# Side-chain swaps in a minibinder against a T9SS sorting domain protein

The target is a T9SS type A sorting domain-containing protein from an uncultured Chryseobacterium species.

Target sequence: MRRTILATNDVKADADNWVIYPNPSSAGEKLYIKTKNSRNLTVTVSDMSGRVIEKPSLSEEGNGTLRINHHLEKGVYMLQVSDGKESKSSKLIIK

Starting binder sequence: SEEEELERVINIFLFHYPSIDDDEEYIDLEELEKALRSAEEILEREEVSEEKRRKVRELKRKLEELIERKRREEEN

Predicted structure:
Amino acid sequence: MRRTILATNDVKADADNWVIYPNPSSAGEKLYIKTKNSRNLTVTVSDMSGRVIEKPSLSEEGNGTLRINHHLEKGVYMLQVSDGKESKSSKLIIK
Amino acid sequence: SEEEELERVINIFLFHYPSIDDDEEYIDLEELEKALRSAEEILEREEVSEEKRRKVRELKRKLEELIERKRREEEN
């Protein structure tokens, strides 16, 4: 069943909740988060030493997409995305 | 609190450990040295579980290896 395959698989477990792209991202390139449930999202960026570097603002772009307004330098970061109920971490590489 | 900060730092270290070799070209020497200092500080703190302590030691060894390798590369 076409509609059922996306709903009945409970594919939220195997599908993404939050997809961050592009990754790696070039300096100056816009960074986005794609989400099905975008309410009250916050992003926290930490470096490899464990220091919180930035909590960028998010701008709505439409169609389930938010822009992450960051000022990160080249490096490897952990982005923690939270909606107040769950939290997930994604690796971000700024090249 | 210091406990919450420590847990956050440990979680960030454990997040990076599995892929750190793949990400090496994007990590400069200064960033690696800061991470090593953080790992050393964690290992000196109380209240770190043996499981987490073991993982931080493994990451510390990997960081030392990457730092040594990167220093050799920058000397060329």
């Amino acid at each position: 069943m076409r509609r059922t395959i996306l709903a009945t698989n409970d594919v939220k477990a195997d599908a993404d909740n939050w997809v961050i792209y592009p990754n790696p991202s070039s300096a100056g390139e816009k960074l986005y988060i794609k989400t099905k449930n975008s309410r009250n999202l916050t992003v926290t960026v930490s470096d490899m030493s464990g220091r919180v570097i930035e909590k960028p603002s998010l701008s709505e772009e439409g169609n389930g997409t938010l822009r992450i307004n960051h000022h990160l330098e080249k490096g490897v970061y952990m982005l923690q995305v939270s909606d107040g109920k769950e939290s997930k971490s994604s690796k971000l590489i700024i090249k | 609190s210091e406990e919450e900060e420590l847990e956050r730092v440990i979680n960030i270290f454990l997040f990076h450990y599995p892929s750190i070799d793949d990400d090496e070209e994007y990590i400069d020497l200064e960033e690696l040295e800061k991470a090593l200092r953080s790992a050393e500080e964690i290992l000196e703190r109380e209240e770190v579980s043996e499981e987490k302590r073991r993982k931080v030691r493994e990451l510390k060894r990997k960081l030392e290896e990457l730092i040594e390798r990167k220093r050799r590369e920058e000397e060329n």

Every structure and change in binding described here is a computed prediction, with no measurement behind it.

## Round 1: Ala35→Met

What does Ala35→Met do in the binder's third helix? The design ranks far better. Both residues touch the target's Met48, but methionine is longer and flexible, so it probably buries more of that greasy side chain. The gain comes even though the binder's His16 loses the target's Val76 and its Glu31 nears the like-charged Asp47. Met35 enters the working design.

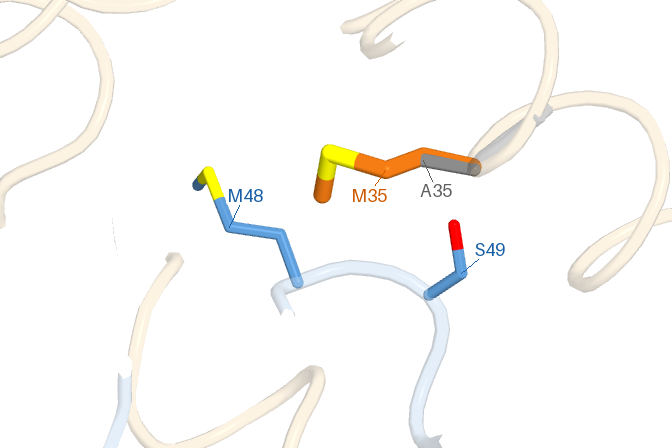
Ala35→Met beside the target's Met48 and Ser49, with the old binder laid onto the new pose, the old side chain gray, the new one orange and target residues blue. In every panel, a dashed line is a polar contact in that particular model; the text follows the consensus of the predictions, so the two can differ.

## Round 2: Ile12→Thr and His16→Phe

How do Ile12→Thr and His16→Phe fare in the first helix? Together they are predicted to be harmful. Ile12 lies against the target's Ser46, Gly50 and Met78, whereas the smaller threonine meets only Met48 and Gly50. Phe16 keeps histidine's partners, Met48, Tyr77 and Met78, and adds Val76. With contacts both lost and gained, neither swap can take the blame alone, and neither is kept.

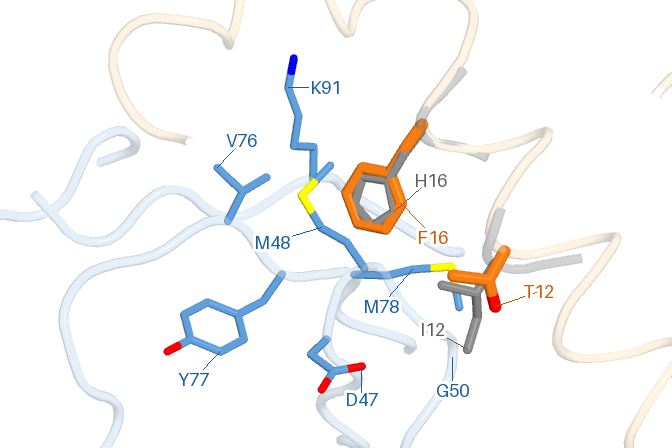
Ile12→Thr and His16→Phe near the target's Met48, Gly50, Val76, Tyr77 and Met78.

## Round 3: Phe13→Asn and Asp23→Tyr

What follows from Phe13→Asn in the first helix with Asp23→Tyr in the second? The design ranks far worse, and the binder can no longer be placed reliably. In the working design, Phe13 rests on the target's Ser49 and Asp23 forms a salt bridge with its Lys91. Asparagine offers less nonpolar surface and tyrosine lacks the negative charge, so either could be responsible. Both are dropped.

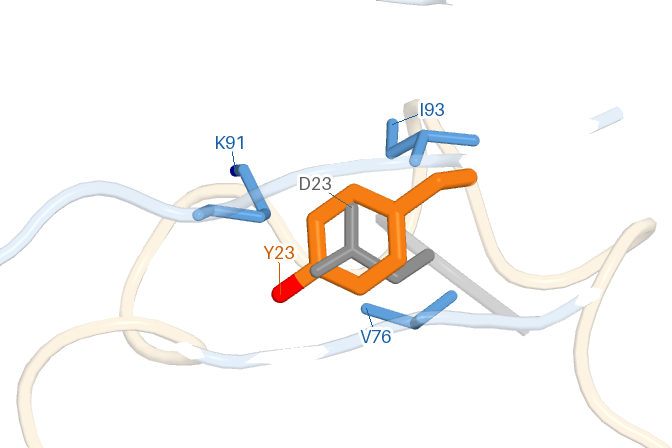
Asp23→Tyr with the target's Val76, Lys91 and Ile93.

## Round 4: Arg8→Gln and Phe15→Glu

What about Arg8→Gln and Phe15→Glu, both in the first helix? The modelled interaction gets much weaker, leaving no trustworthy pose. Arg8 normally hydrogen-bonds to the backbone of the target's Gly50, while Phe15 lies across the strand residues Met78, Ser89, Ser90 and Lys91. Burying a charge in place of that ring would plausibly be costly, though the arginine's loss may matter too. The working design stands.

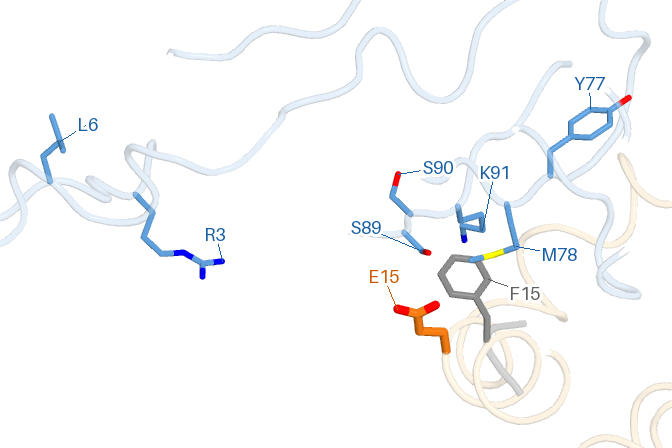
Phe15→Glu among the target's Tyr77, Met78, Ser89, Ser90 and Lys91.

## Round 5: Phe15→His

And what does Phe15→His do by itself? It is predicted to be very harmful. Of phenylalanine's partners on the target, histidine retains only Ser89. The binder settles differently, with Ile12 leaving the target's Gly50, Phe13 leaving Ser49 and His16 leaving Tyr77. Histidine is aromatic but smaller and more polar, which suggests that this site needs a broad nonpolar face. Phe15 stays.

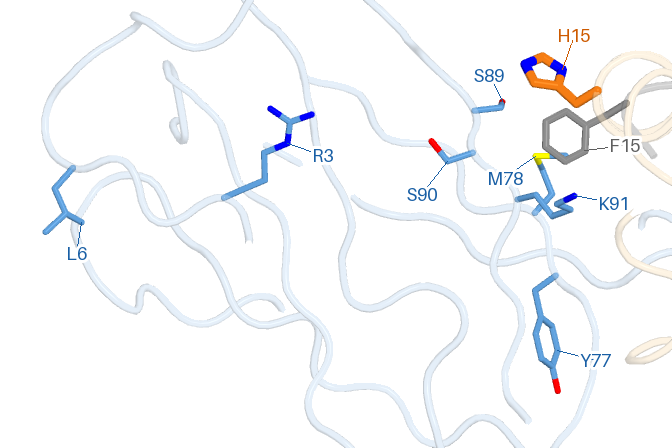
Phe15→His with the target's Met78, Ser89, Ser90 and Lys91.

## Round 6: Ile12→Asn and Leu14→Glu

How does the first helix respond to Ile12→Asn and Leu14→Glu? The pair is predicted to be harmless, though no improvement. Asn12 gives up the target's Ser46 and Met78 but stays by Gly50 and hydrogen-bonds to the backbone of Met48, perhaps a fair exchange. Position 14 has no lasting contact with the target either way. Neither swap is adopted.

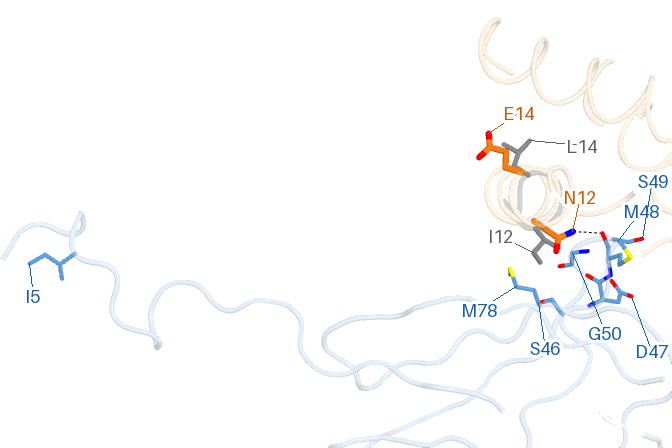
Ile12→Asn and Leu14→Glu, shown with the target's Ser46, Met48, Gly50 and Met78.

## Round 7: Phe13→Leu and His16→Phe

What happens when His16→Phe comes with Phe13→Leu? The modelled interaction gets stronger. Leu13 keeps the contact with the target's Ser49, and the binder's Ser38 nestles against that residue again. Phe16 adds Asp47 and Val76 to histidine's contacts with Met48, Tyr77 and Met78.

A nonpolar ring should suit this largely hydrophobic patch. Yet Phe16 also appears in round 2, where the design ranks worse, so the credit belongs to the pair. Both swaps join Met35 in the working design.

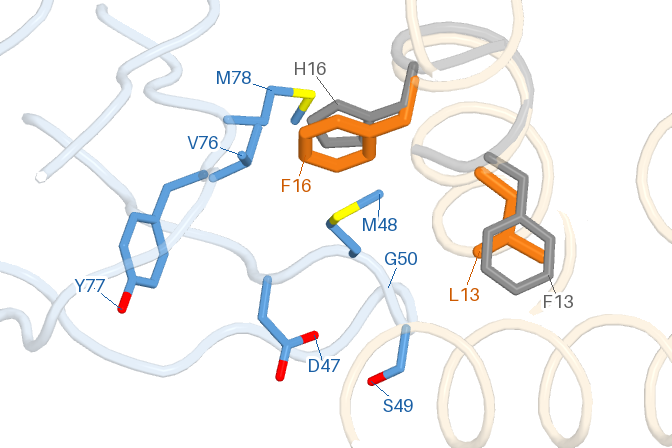
Phe13→Leu and His16→Phe against the target's Asp47, Met48, Ser49, Val76, Tyr77 and Met78.

## Round 8: Ile10→Thr and Glu25→Pro

What comes of Ile10→Thr in the first helix and Glu25→Pro in the second? The design ranks about the same. Neither position consistently touches the target, before or after. Proline can disrupt a helix, but no net cost shows here. The pair is set aside.

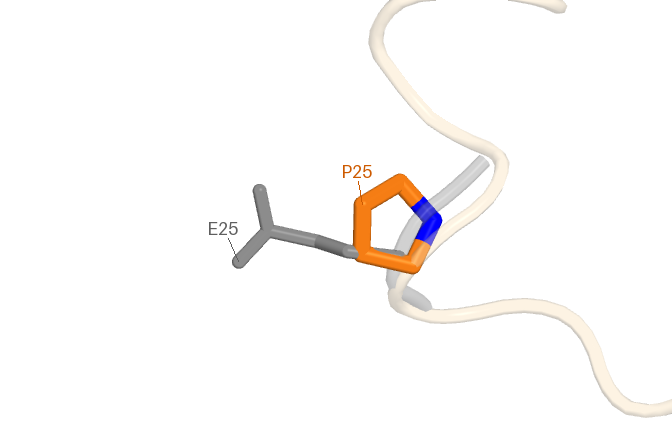
Glu25→Pro, with no target residue near enough to draw.

## Round 9: Glu30→Arg and Lys34→Arg

Where do Glu30→Arg and Lys34→Arg, in the third helix, leave the design? The modelled interaction is essentially unchanged. Position 30 stays clear of the target. Lys34 only grazes the target's Ser49, and arginine brushes both Ser49 and Asp47, probably too lightly for the opposite charge to count. Neither swap is carried forward.

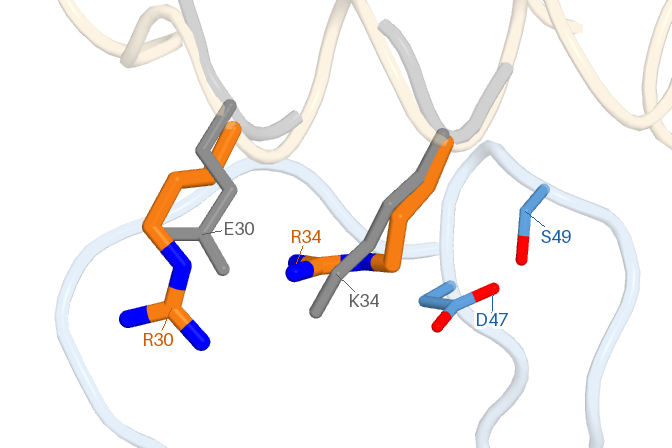
Glu30→Arg and Lys34→Arg, shown with the target's Asp47 and Ser49.

## Round 10: Leu13→Ile and Phe16→Val

What is the effect of Leu13→Ile with Phe16→Val? The design ranks far worse. Ile13 loses the target's Ser49. Val16 keeps Met48 and Met78 and picks up Lys91, but no longer reaches Asp47, Val76 or Tyr77. The binder's Phe15 also parts from Met78, and a new hydrogen bond from its Tyr17 to the Met48 backbone does not compensate.

Both replacements are hydrophobic, but they branch close to the backbone, so size and shape seem to matter as well. Leu13 and Phe16 remain.

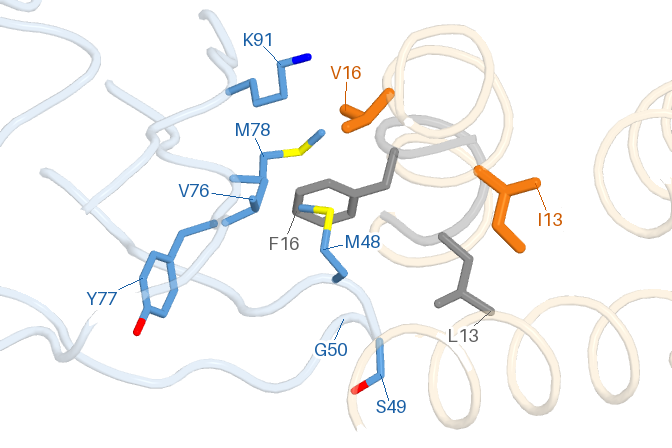
Leu13→Ile and Phe16→Val with the target's Met48, Ser49, Val76, Tyr77, Met78 and Lys91.

## Round 11: Ile12→Thr

How does Ile12→Thr fare alone? It is predicted to be harmless. Threonine loses the target's Ser46 but holds Gly50 and Met78. The result in round 2 may therefore depend on context, since position 13 is phenylalanine there and leucine here. With nothing gained, Ile12 stays.

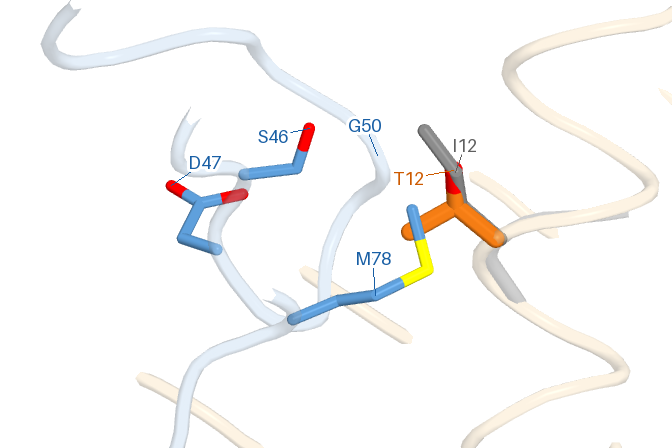
Ile12→Thr near the target's Ser46, Asp47, Gly50 and Met78.

## Round 12: Lys34→Arg

What does Lys34→Arg do without a partner? The ranking hardly moves. Lysine's glancing contact with the target's Ser49 gives way to an arginine near the target's Arg51. Like charges repel, but water may screen them at the rim of the interface. Lys34 is retained.

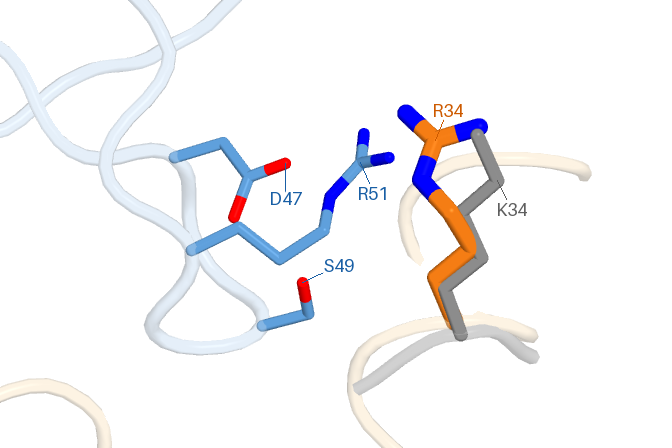
Lys34→Arg beside the target's Asp47, Ser49 and Arg51.

## Round 13: Leu13→Tyr and Phe16→Tyr

How do Leu13→Tyr and Phe16→Tyr compare with the working design? They are predicted to be very harmful, and no dependable placement emerges. Leu13 normally meets the target's Ser49, and Phe16 sits among Met48, Val76, Tyr77 and Met78. An added hydroxyl might find no room or partner there, but the uncertain pose cannot show which tyrosine is at fault. Both are discarded.

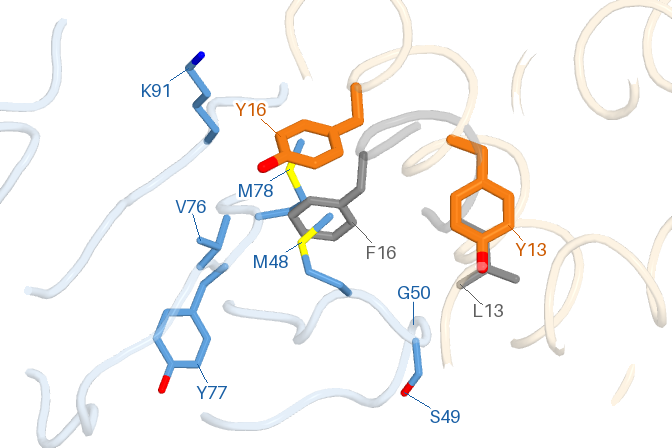
Leu13→Tyr and Phe16→Tyr with the target's Met48, Ser49, Val76, Tyr77 and Met78.

## Round 14: Glu30→Arg

What does the charge reversal Glu30→Arg do alone? The modelled interaction holds level. As in round 9, neither side chain engages the target, which probably explains the indifference. The working design keeps Glu30.

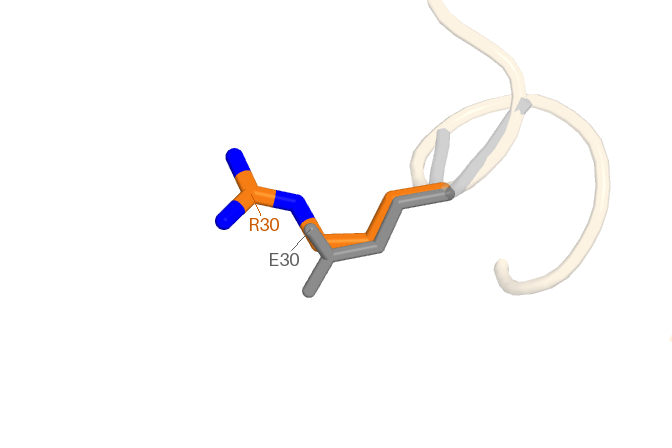
Glu30→Arg, with no target residue within drawing range.

## Round 15: Leu13→Ala and Asp23→Glu

What results from Leu13→Ala with Asp23→Glu? The modelled interaction gets much weaker. Ala13 falls short of the target's Ser49, and the binder's Phe16 trades Asp47 for Lys91. Glu23 preserves the salt bridge to Lys91 and also touches Ile93. That makes the lost leucine the likelier cause, although the swaps are not tested separately. Neither is kept.

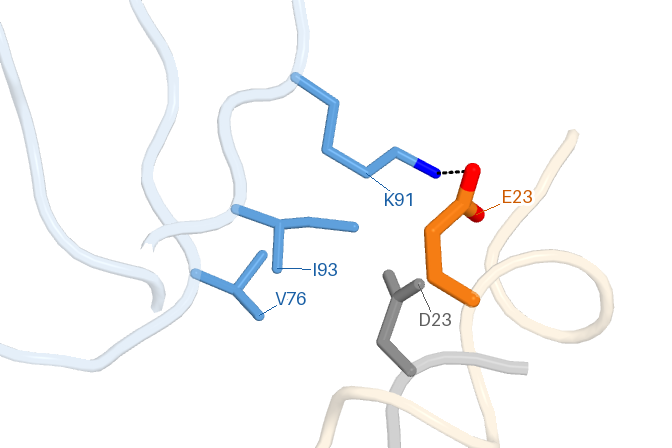
Asp23→Glu with the target's Val76, Lys91 and Ile93.

## Round 16: Phe15→Ile and Lys34→Leu

How do Phe15→Ile and Lys34→Leu play out? The design ranks far worse. Ile15 meets the same target residues as phenylalanine, and Leu34 now leans on Met48 where lysine skimmed Ser49, so these contacts alone do not explain the drop. Elsewhere, the binder's Ile12 leaves Ser46 and Gly50, its Leu13 leaves Ser49, and its Arg8 and Asn11 reach Met78. Losing the flat ring may reseat the first helix, though Leu34 could contribute. Both swaps are left out.

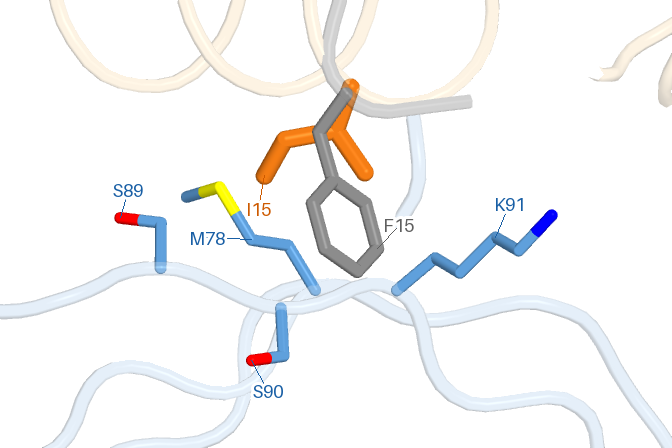
Phe15→Ile against the target's Met78, Ser89, Ser90 and Lys91, with the old binder laid onto the new pose.

## What this target wants from a binder

The best design overall comes from round 7 and carries Phe13→Leu, His16→Phe and Ala35→Met. It ranks far better than the starting binder, and its interface is predicted with confidence.

Final binder sequence: SEEEELERVINILLFFYPSIDDDEEYIDLEELEKMLRSAEEILEREEVSEEKRRKVRELKRKLEELIERKRREEEN

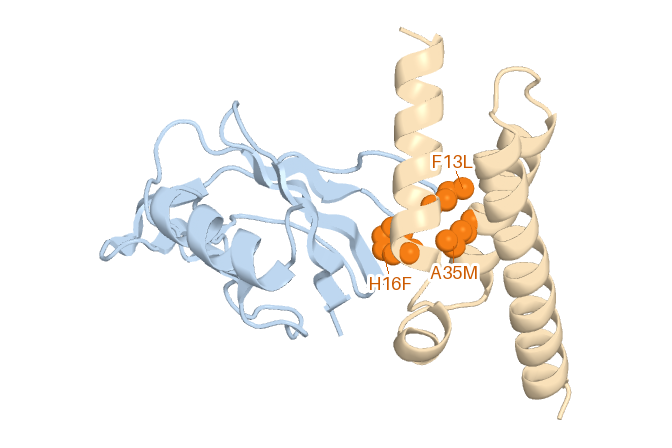
The whole final complex, with the target pale blue, the binder pale orange and the side chains that differ from the start as orange spheres.

The predictions favor well-fitted nonpolar side chains around the target's Met48 loop and the neighboring strands. On the binder, that means methionine at position 35 against Met48 and phenylalanine at 15 across Met78 and Ser89 to Lys91, each supported by a single swap. They also favor Leu13 against Ser49 together with Phe16 among Met48, Val76, Tyr77 and Met78.

Around this core, the binder's Ile20 and Ile27 touch Met48, Tyr26 lies against Ile93 and Lys95, and Ser38 hydrogen-bonds to the Ser49 backbone. The target's Lys91 forms a hydrogen bond with Ser19 and a salt bridge with Asp23. None of these binder residues is changed alone, so their importance is inferred from the model.

Position 12 can accept a small polar residue, position 34 takes lysine or arginine, and positions 10, 14, 25 and 30 tolerate the swaps tried. The predictions argue against replacing Phe15, especially with a polar residue, and against shrinking the Leu13 and Phe16 pair or turning both into tyrosine.